The target was a DUF1488 family protein from Pigmentiphaga litoralis, or possibly one domain of it. Its site was a largely helical surface bordered by loops and a strand.

Target sequence: MTFDVTARPDAEGVSFRMHFPDGPGDARVTALVLKEYFGASGSPDTLLEAYRANFRAIHAVAQQKALRGGQAGVTVETGDLKEWEIKGAAGVD

The binder began as an antibody Fv with no reliably modelled pose: VH: QVQLVESGPGRVKPSQTLSLTCTVSGDSISNSSYYWNWIRQPAGKELEWIGRINSSGKTRYNPSLKSRVTISVDRSKNEFSLTLNSVTAADTAVYFCGRVNGENERAYWGQGTLVTVSS VL: AIQMTQSPSTLSASVGDRVTITCRASQDFSLGLAWYQQKPGKAPKLLIYDASSLQSGVPTRFSGSGSGTEFTLTISSLQPDDFASYYCQQTVLVTTFGRGTKVEIK

Computed backbone of the complex, before any changes:
Amino acid sequence: MTFDVTARPDAEGVSFRMHFPDGPGDARVTALVLKEYFGASGSPDTLLEAYRANFRAIHAVAQQKALRGGQAGVTVETGDLKEWEIKGAAGVD
Amino acid sequence: QVQLVESGPGRVKPSQTLSLTCTVSGDSISNSSYYWNWIRQPAGKELEWIGRINSSGKTRYNPSLKSRVTISVDRSKNEFSLTLNSVTAADTAVYFCGRVNGENERAYWGQGTLVTVSS
Amino acid sequence: AIQMTQSPSTLSASVGDRVTITCRASQDFSLGLAWYQQKPGKAPKLLIYDASSLQSGVPTRFSGSGSGTEFTLTISSLQPDDFASYYCQQTVLVTTFGRGTKVEIK
Repeated sequence: MTFDVTARPDAEGVSFRMHFPDGPGDARVTALVLKEYFGASGSPDTLLEAYRANFRAIHAVAQQKALRGGQAGVTVETGDLKEWEIKGAAGVD
Repeated sequence: QVQLVESGPGRVKPSQTLSLTCTVSGDSISNSSYYWNWIRQPAGKELEWIGRINSSGKTRYNPSLKSRVTISVDRSKNEFSLTLNSVTAADTAVYFCGRVNGENERAYWGQGTLVTVSS
Repeated sequence: AIQMTQSPSTLSASVGDRVTITCRASQDFSLGLAWYQQKPGKAPKLLIYDASSLQSGVPTRFSGSGSGTEFTLTISSLQPDDFASYYCQQTVLVTTFGRGTKVEIK
């Protein structure tokens, strides 16, 4: 089983570490993203489960955001998912 | 052992609605580790993802099909289903249902069922 | 969605050959690419998940490697049962398949 053991949930989202092109760094995904895009119901356990089931997508969006901002330490927000949808012409419910 | 079996009509007329059911045994569709997927393949062509549904009922659909597609679950029967509206000959394909692990992408696919769209 | 470019589209090989199939993603993403084998009229069969992990029951002559934007499936010594089509697949928000590689007998 491969899941991100560094991830920590709270009421506001999930914090995690990931690899960026410049090296490892901190990142976060908001509870709103996890609820609206990935089906979480809201408690920290459900936020963590949604993160674990979707971390590849969350990491990809985080990496894109960090590259545009020139640094790690990003928070993935609903606008970032919307932007990914627009650029990729891909549908994400 | 998980098993997935597609069922539904083998032929659908143009402009009508295609409906398929995937019966799951050996696992629960309520298991939060998995996504329940539909894919299809027209003869001689590439595999095409149709969409998926997770244990909380959240769906994602292929953007090219999204306006016509609905995926749903029936937890009491341990089944999930596909509805595709307003079909044309381009929707003729073998349809497969599948279970995909969201954490590592391990997948298990059913045997497939041919649906032909013709008058 | 990430575009997947798979090459070659067709590959002719002999039993015993080392075969390499590549898949390129339009955007860099984490590991998670899968490889499938498909024979005519059959469901796709998972070979490799998470870029390099071998599915249970798959012969060890199959291996996967790569990360970021470039991934490979290798068959170290092609066997008669390996003549089939091969697809890469990724799942970042939506699922995308490569167009496939048909491996034919030379």

Numbering runs sequentially along each chain rather than by an antibody scheme. However plausible, all structures and binding effects here were computed, not measured.

## Variant 1

Engineered into the starting design, heavy-chain R60S with light-chain D50Y and L93A loosened predicted binding. These substitutions removed two charges and shortened a hydrophobic side chain, but neither design docked convincingly, so contacts could not explain the result.

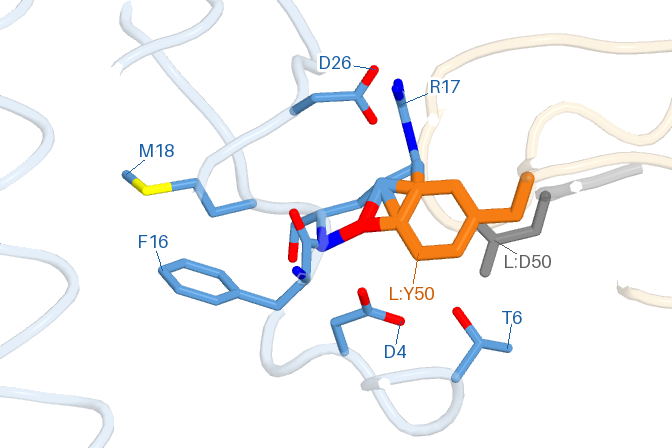
Light-chain D50Y near target F16, R17 and M18, with the old binder laid onto the new pose (old side chain gray, new orange, target residues blue). Dashes in these pictures mark polar contacts in a single prediction; some don't hold up in repeat predictions, and the text doesn't count them.

## Variant 2

When heavy-chain E105M and light-chain S30Y were introduced, the model showed much tighter binding. A credible pose emerged, with heavy-chain M105 in CDR-H3 lying against target R56. In CDR-L1, light-chain Y30 rested on target M18, H19, H59, A60 and Q63 and hydrogen-bonded to the H19 backbone.

Both side chains offered nonpolar surface to bury, which may have anchored the pose, though their contributions could not be separated. This became the running best.

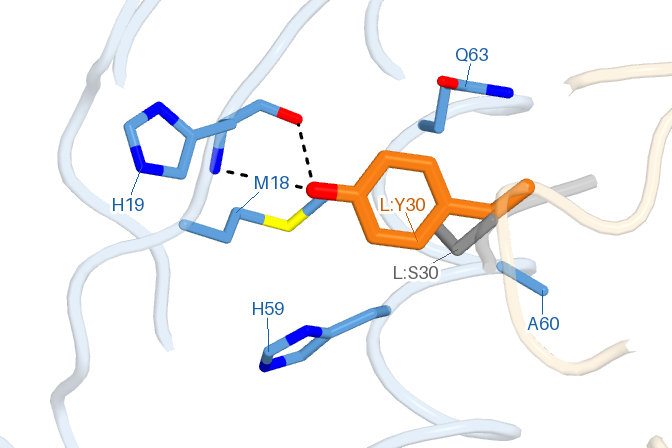
Light-chain S30Y among target M18, H19, H59, A60 and Q63, with the old binder laid onto the new pose.

## Variant 3

Heavy-chain Y35H was predicted to enhance affinity. In CDR-H1, tyrosine had packed against and hydrogen-bonded to target N54, whereas histidine bonded to the backbone of target A53. The smaller polar ring probably fitted this helix better, even though heavy-chain R60 stopped packing against target Y37. The substitution was carried forward.

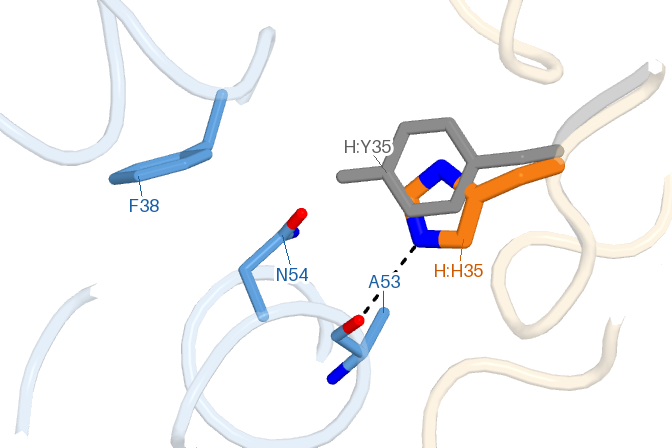
Heavy-chain Y35H beside target F38, A53 and N54.

## Variant 4

Heavy-chain N54K gave a large loss in predicted affinity. This CDR-H2 asparagine had hydrogen-bonded to the backbone of target F38, and with lysine no dependable pose remained. A long, charged side chain probably could not reproduce the short amide's geometry.

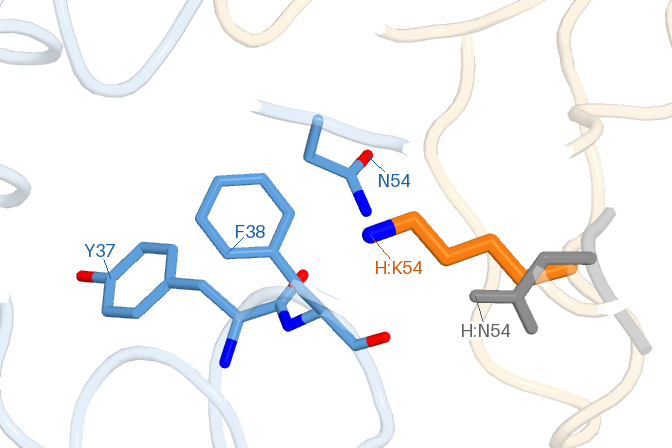
Heavy-chain N54K near target Y37, F38 and N54, with the variant laid onto the earlier pose.

## Variant 5

After heavy-chain N104T and light-chain F29I, the binder was predicted to bind more loosely. In CDR-H3, the asparagine had rested on target T2, while threonine only grazed target R56. In CDR-L1, isoleucine kept phenylalanine's contact with target W84.

Nearby, light-chain Y49 lost target T2, and light-chain L93 traded target E85 for A57 and W84. Losing the hold on T2 or the aromatic pairing with W84 may have mattered, but neither was isolated.

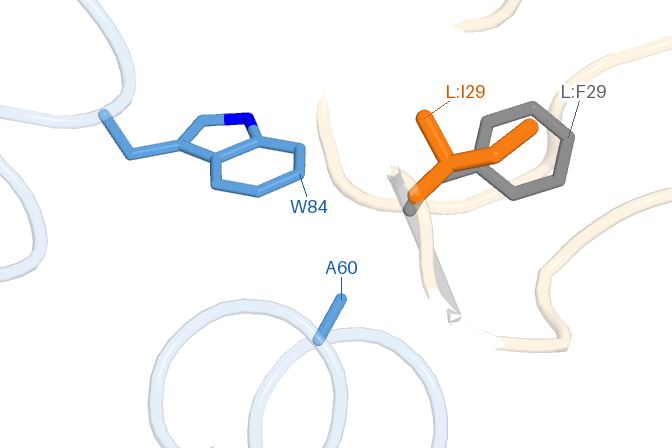
Light-chain F29I beside target A60 and W84.

## Variant 6

Built into the running best, heavy-chain S32A and H35F with light-chain F29I greatly loosened modelled binding. Heavy-chain position 32 merely brushed target E49 and A53, before and after. Heavy-chain F35 lay against target A53 but could not make histidine's backbone hydrogen bond, and light-chain I29 only skimmed target A60 and W84.

Light-chain A1 also lost its backbone bond to target G88. The missing bonds and poorer packing plausibly added up.

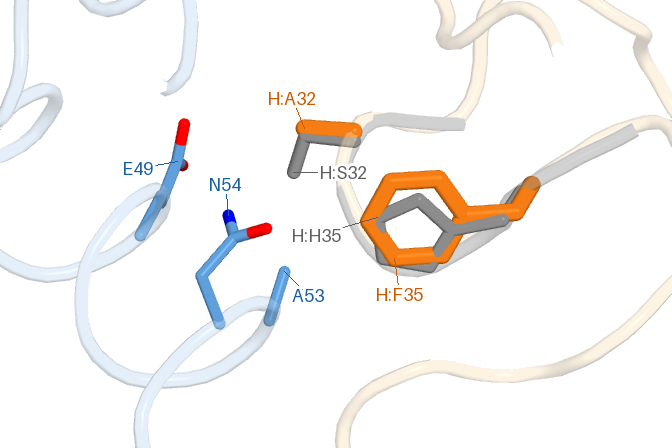
Heavy-chain H35F and S32A near target E49, A53 and N54.

## Variant 7

With light-chain D50Q and L93Q introduced, the prediction was much looser binding and no settled pose. The CDR-L2 aspartate had formed a salt bridge with target R56, and the CDR-L3 leucine had nestled against target F38, L81 and E85. Glutamine offered neither the charge of the first nor the hydrophobicity of the second, so either could have been responsible.

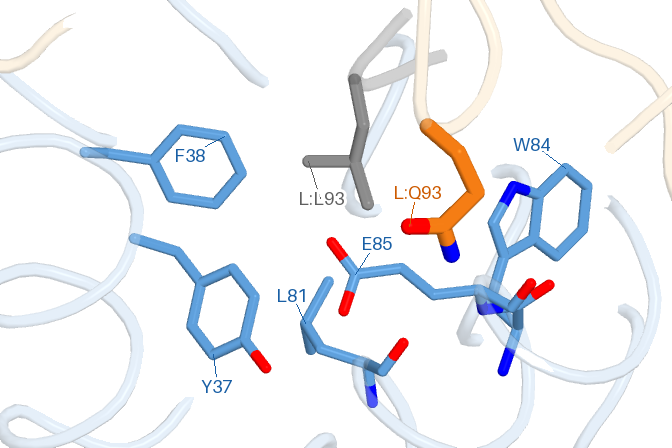
Light-chain L93Q near target Y37, F38, L81, W84 and E85, with the variant laid onto the earlier pose.

## Variant 8

Heavy-chain R60S on its own was computed to lower affinity. The CDR-H2 arginine had hydrogen-bonded to the backbone of target Y37, while serine, apparently too short, made no lasting contact. Light-chain Q27 and Y49 also let go of target Q64 and T2, although heavy-chain H35 gained a bond to target N54.

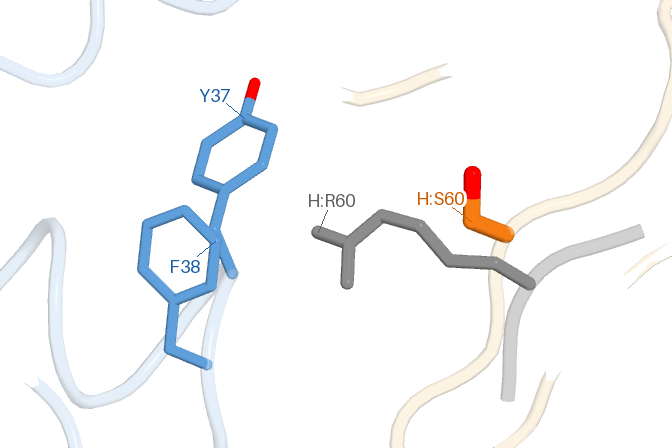
Heavy-chain R60S beside target Y37 and F38.

## Variant 9

Heavy-chain E103W and N104L with light-chain V92Q brought a steep loss in predicted affinity, leaving no trustworthy pose. In CDR-H3, heavy-chain E103 had lain against target R52 and bonded through its backbone to R56, while heavy-chain N104 touched target T2. In CDR-L3, light-chain V92 had packed against target A57, A60 and W84.

Tryptophan may have crowded the helix, or glutamine may have suited valine's nonpolar patch poorly.

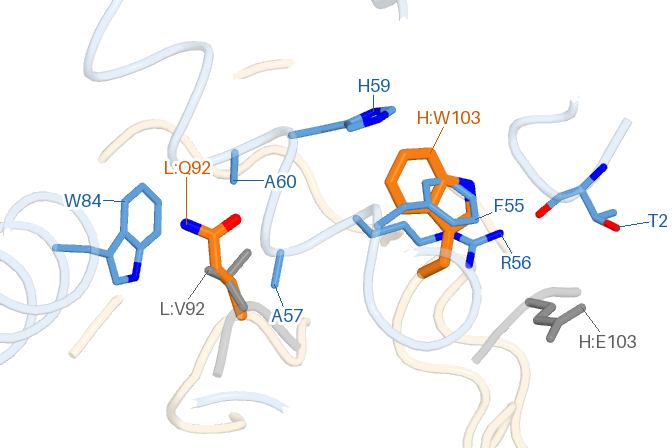
Heavy-chain E103W and light-chain V92Q near target R56, A57, A60 and W84, with the variant laid onto the earlier pose.

## Variant 10

After heavy-chain E103I and light-chain F29I, the binder was expected to bind more loosely. Both isoleucines kept the earlier contacts, with target R52 and R56 for the heavy chain and W84 for the light chain. Elsewhere, gains at target E49 and A57 accompanied losses at G39 and T2, so the contacts gave no clear explanation.

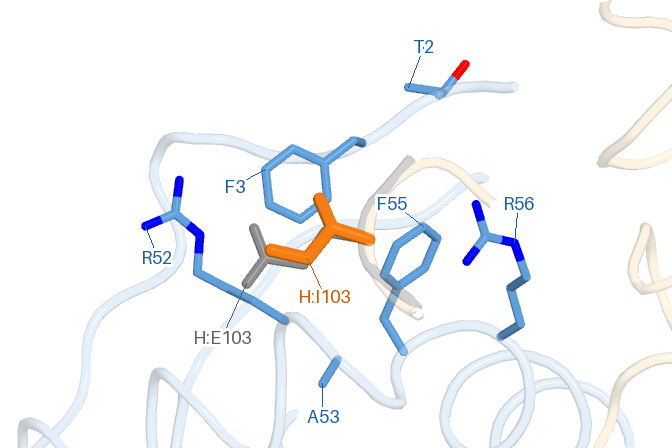
Heavy-chain E103I near target F3, R52 and R56.

## Variant 11

Placed in the running best, heavy-chain S33R roughly preserved predicted binding. Serine and arginine alike made only glancing contact with target A53, suggesting that this CDR-H1 position lay at the rim, with room for a long side chain. The substitution was not kept.

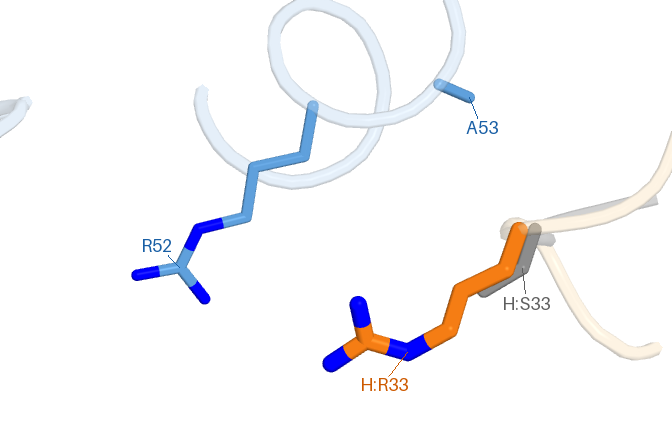
Heavy-chain S33R beside target R52 and A53.

## Variant 12

When heavy-chain S55H, R60F and E103I were introduced, the model showed tighter binding. In CDR-H2, histidine lightly touched target F38 and G39, where serine had made no stable contact. Phenylalanine replaced arginine's backbone bond with packing against target Y37 and F38, an aromatic pair well suited to it. In CDR-H3, isoleucine kept target R52 and R56 and added F3.

Heavy-chain S32 and H35 gained hydrogen bonds to target E49 and N54, and heavy-chain K58 packed against target E36, while heavy-chain S56 lost its bond to target G39. Added hydrophobic contact probably helped, though no single substitution could be credited. All three entered the running best.

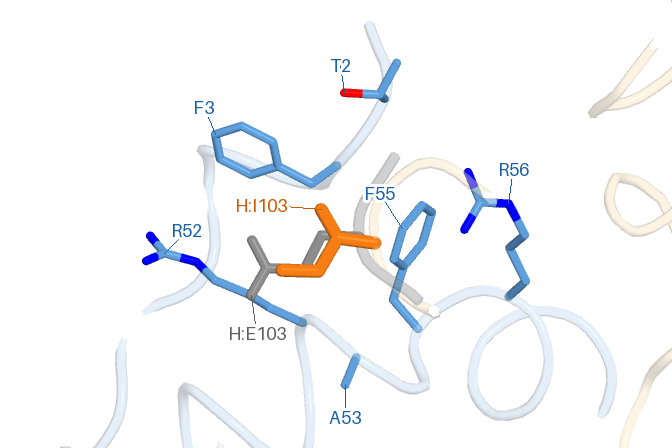
Heavy-chain E103I near target T2, F3, R52 and R56.

## Variant 13

Heavy-chain K58V was predicted to leave affinity about the same. The CDR-H2 lysine had bonded to the backbone of target E36 and lain along E36, Y37 and G39. Valine kept only Y37, and heavy-chain F60 lost target F38. These contacts were apparently dispensable, but lysine was retained.

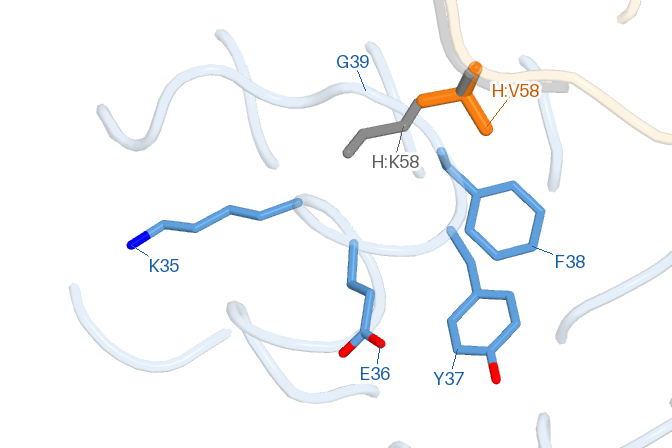
Heavy-chain K58V near target E36, Y37, F38 and G39.

## Variant 14

Heavy-chain G102R with light-chain L31F gave a large predicted loss, and the pose became uncertain. The CDR-H3 glycine had bonded through its backbone to target R56, and the CDR-L1 leucine had packed against that same residue. Extra bulk from either substitution may have crowded it, and the new arginine may also have repelled it.

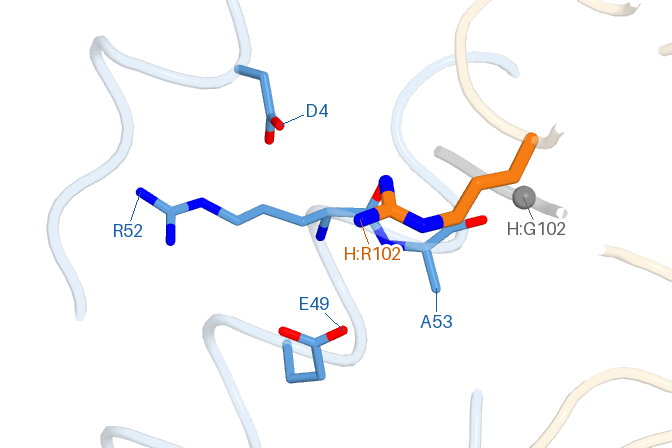
Heavy-chain G102R near target D4, E49, R52 and A53, with the variant laid onto the earlier pose.

## Variant 15

After heavy-chain S32Y, the binder was expected to bind about as before. Serine's hydrogen bond to target E49 gave way to packing by the tyrosine, apparently an even trade. The running best stood.

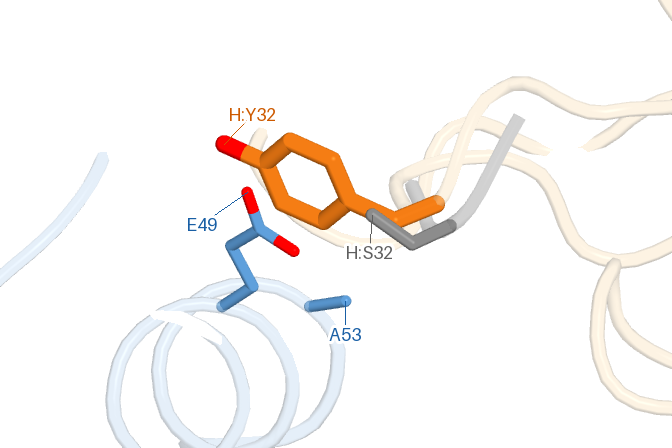
Heavy-chain S32Y beside target E49 and A53.

## The overall best

Variant 12 was the overall best, with a confident modelled interface and far better predicted binding than the start. It carried heavy-chain Y35H, S55H, R60F, E103I and E105M, and light-chain S30Y.

Final sequence: VH: QVQLVESGPGRVKPSQTLSLTCTVSGDSISNSSYHWNWIRQPAGKELEWIGRINHSGKTFYNPSLKSRVTISVDRSKNEFSLTLNSVTAADTAVYFCGRVNGINMRAYWGQGTLVTVSS VL: AIQMTQSPSTLSASVGDRVTITCRASQDFYLGLAWYQQKPGKAPKLLIYDASSLQSGVPTRFSGSGSGTEFTLTISSLQPDDFASYYCQQTVLVTTFGRGTKVEIK

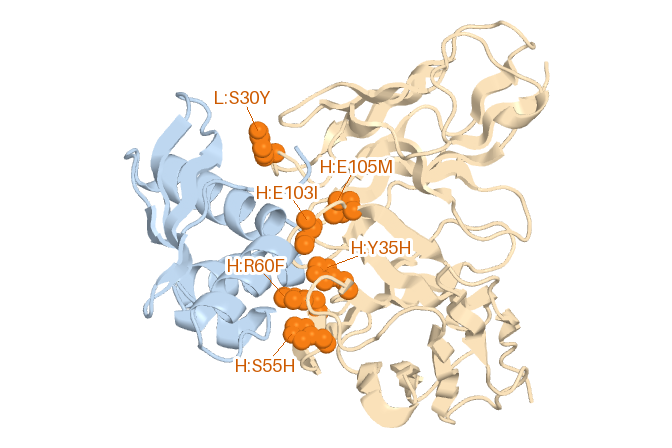
The whole final complex, with the target pale blue, the binder pale orange and side chains that differ from the start as orange spheres.

The predictions favored enclosing target R56 with an acidic partner at light-chain D50, nonpolar packing from heavy-chain M105 and light-chain L31, and backbone bonds from heavy-chain G102 and I103. They also favored hydrophobic side chains at heavy-chain 60, against target Y37 and F38, and at light-chain 92 and 93, around target W84. Light-chain Y30 arrived with the first credible pose, although its contacts were not among the firm ones at the end.

The clearest single-substitution evidence favored compact hydrogen-bonding side chains: histidine at heavy-chain 35, facing target A53 and N54, and asparagine at heavy-chain 54, facing the target F38 backbone. Heavy-chain 32, 33 and 58 tolerated the changes tried singly.

The predictions argued against lysine at heavy-chain 54 and serine at heavy-chain 60. Less certainly, since these came only in combinations, they discouraged extra bulk around target R56, loss of its salt bridge, glutamine at light-chain 92 or 93, and isoleucine at light-chain 29.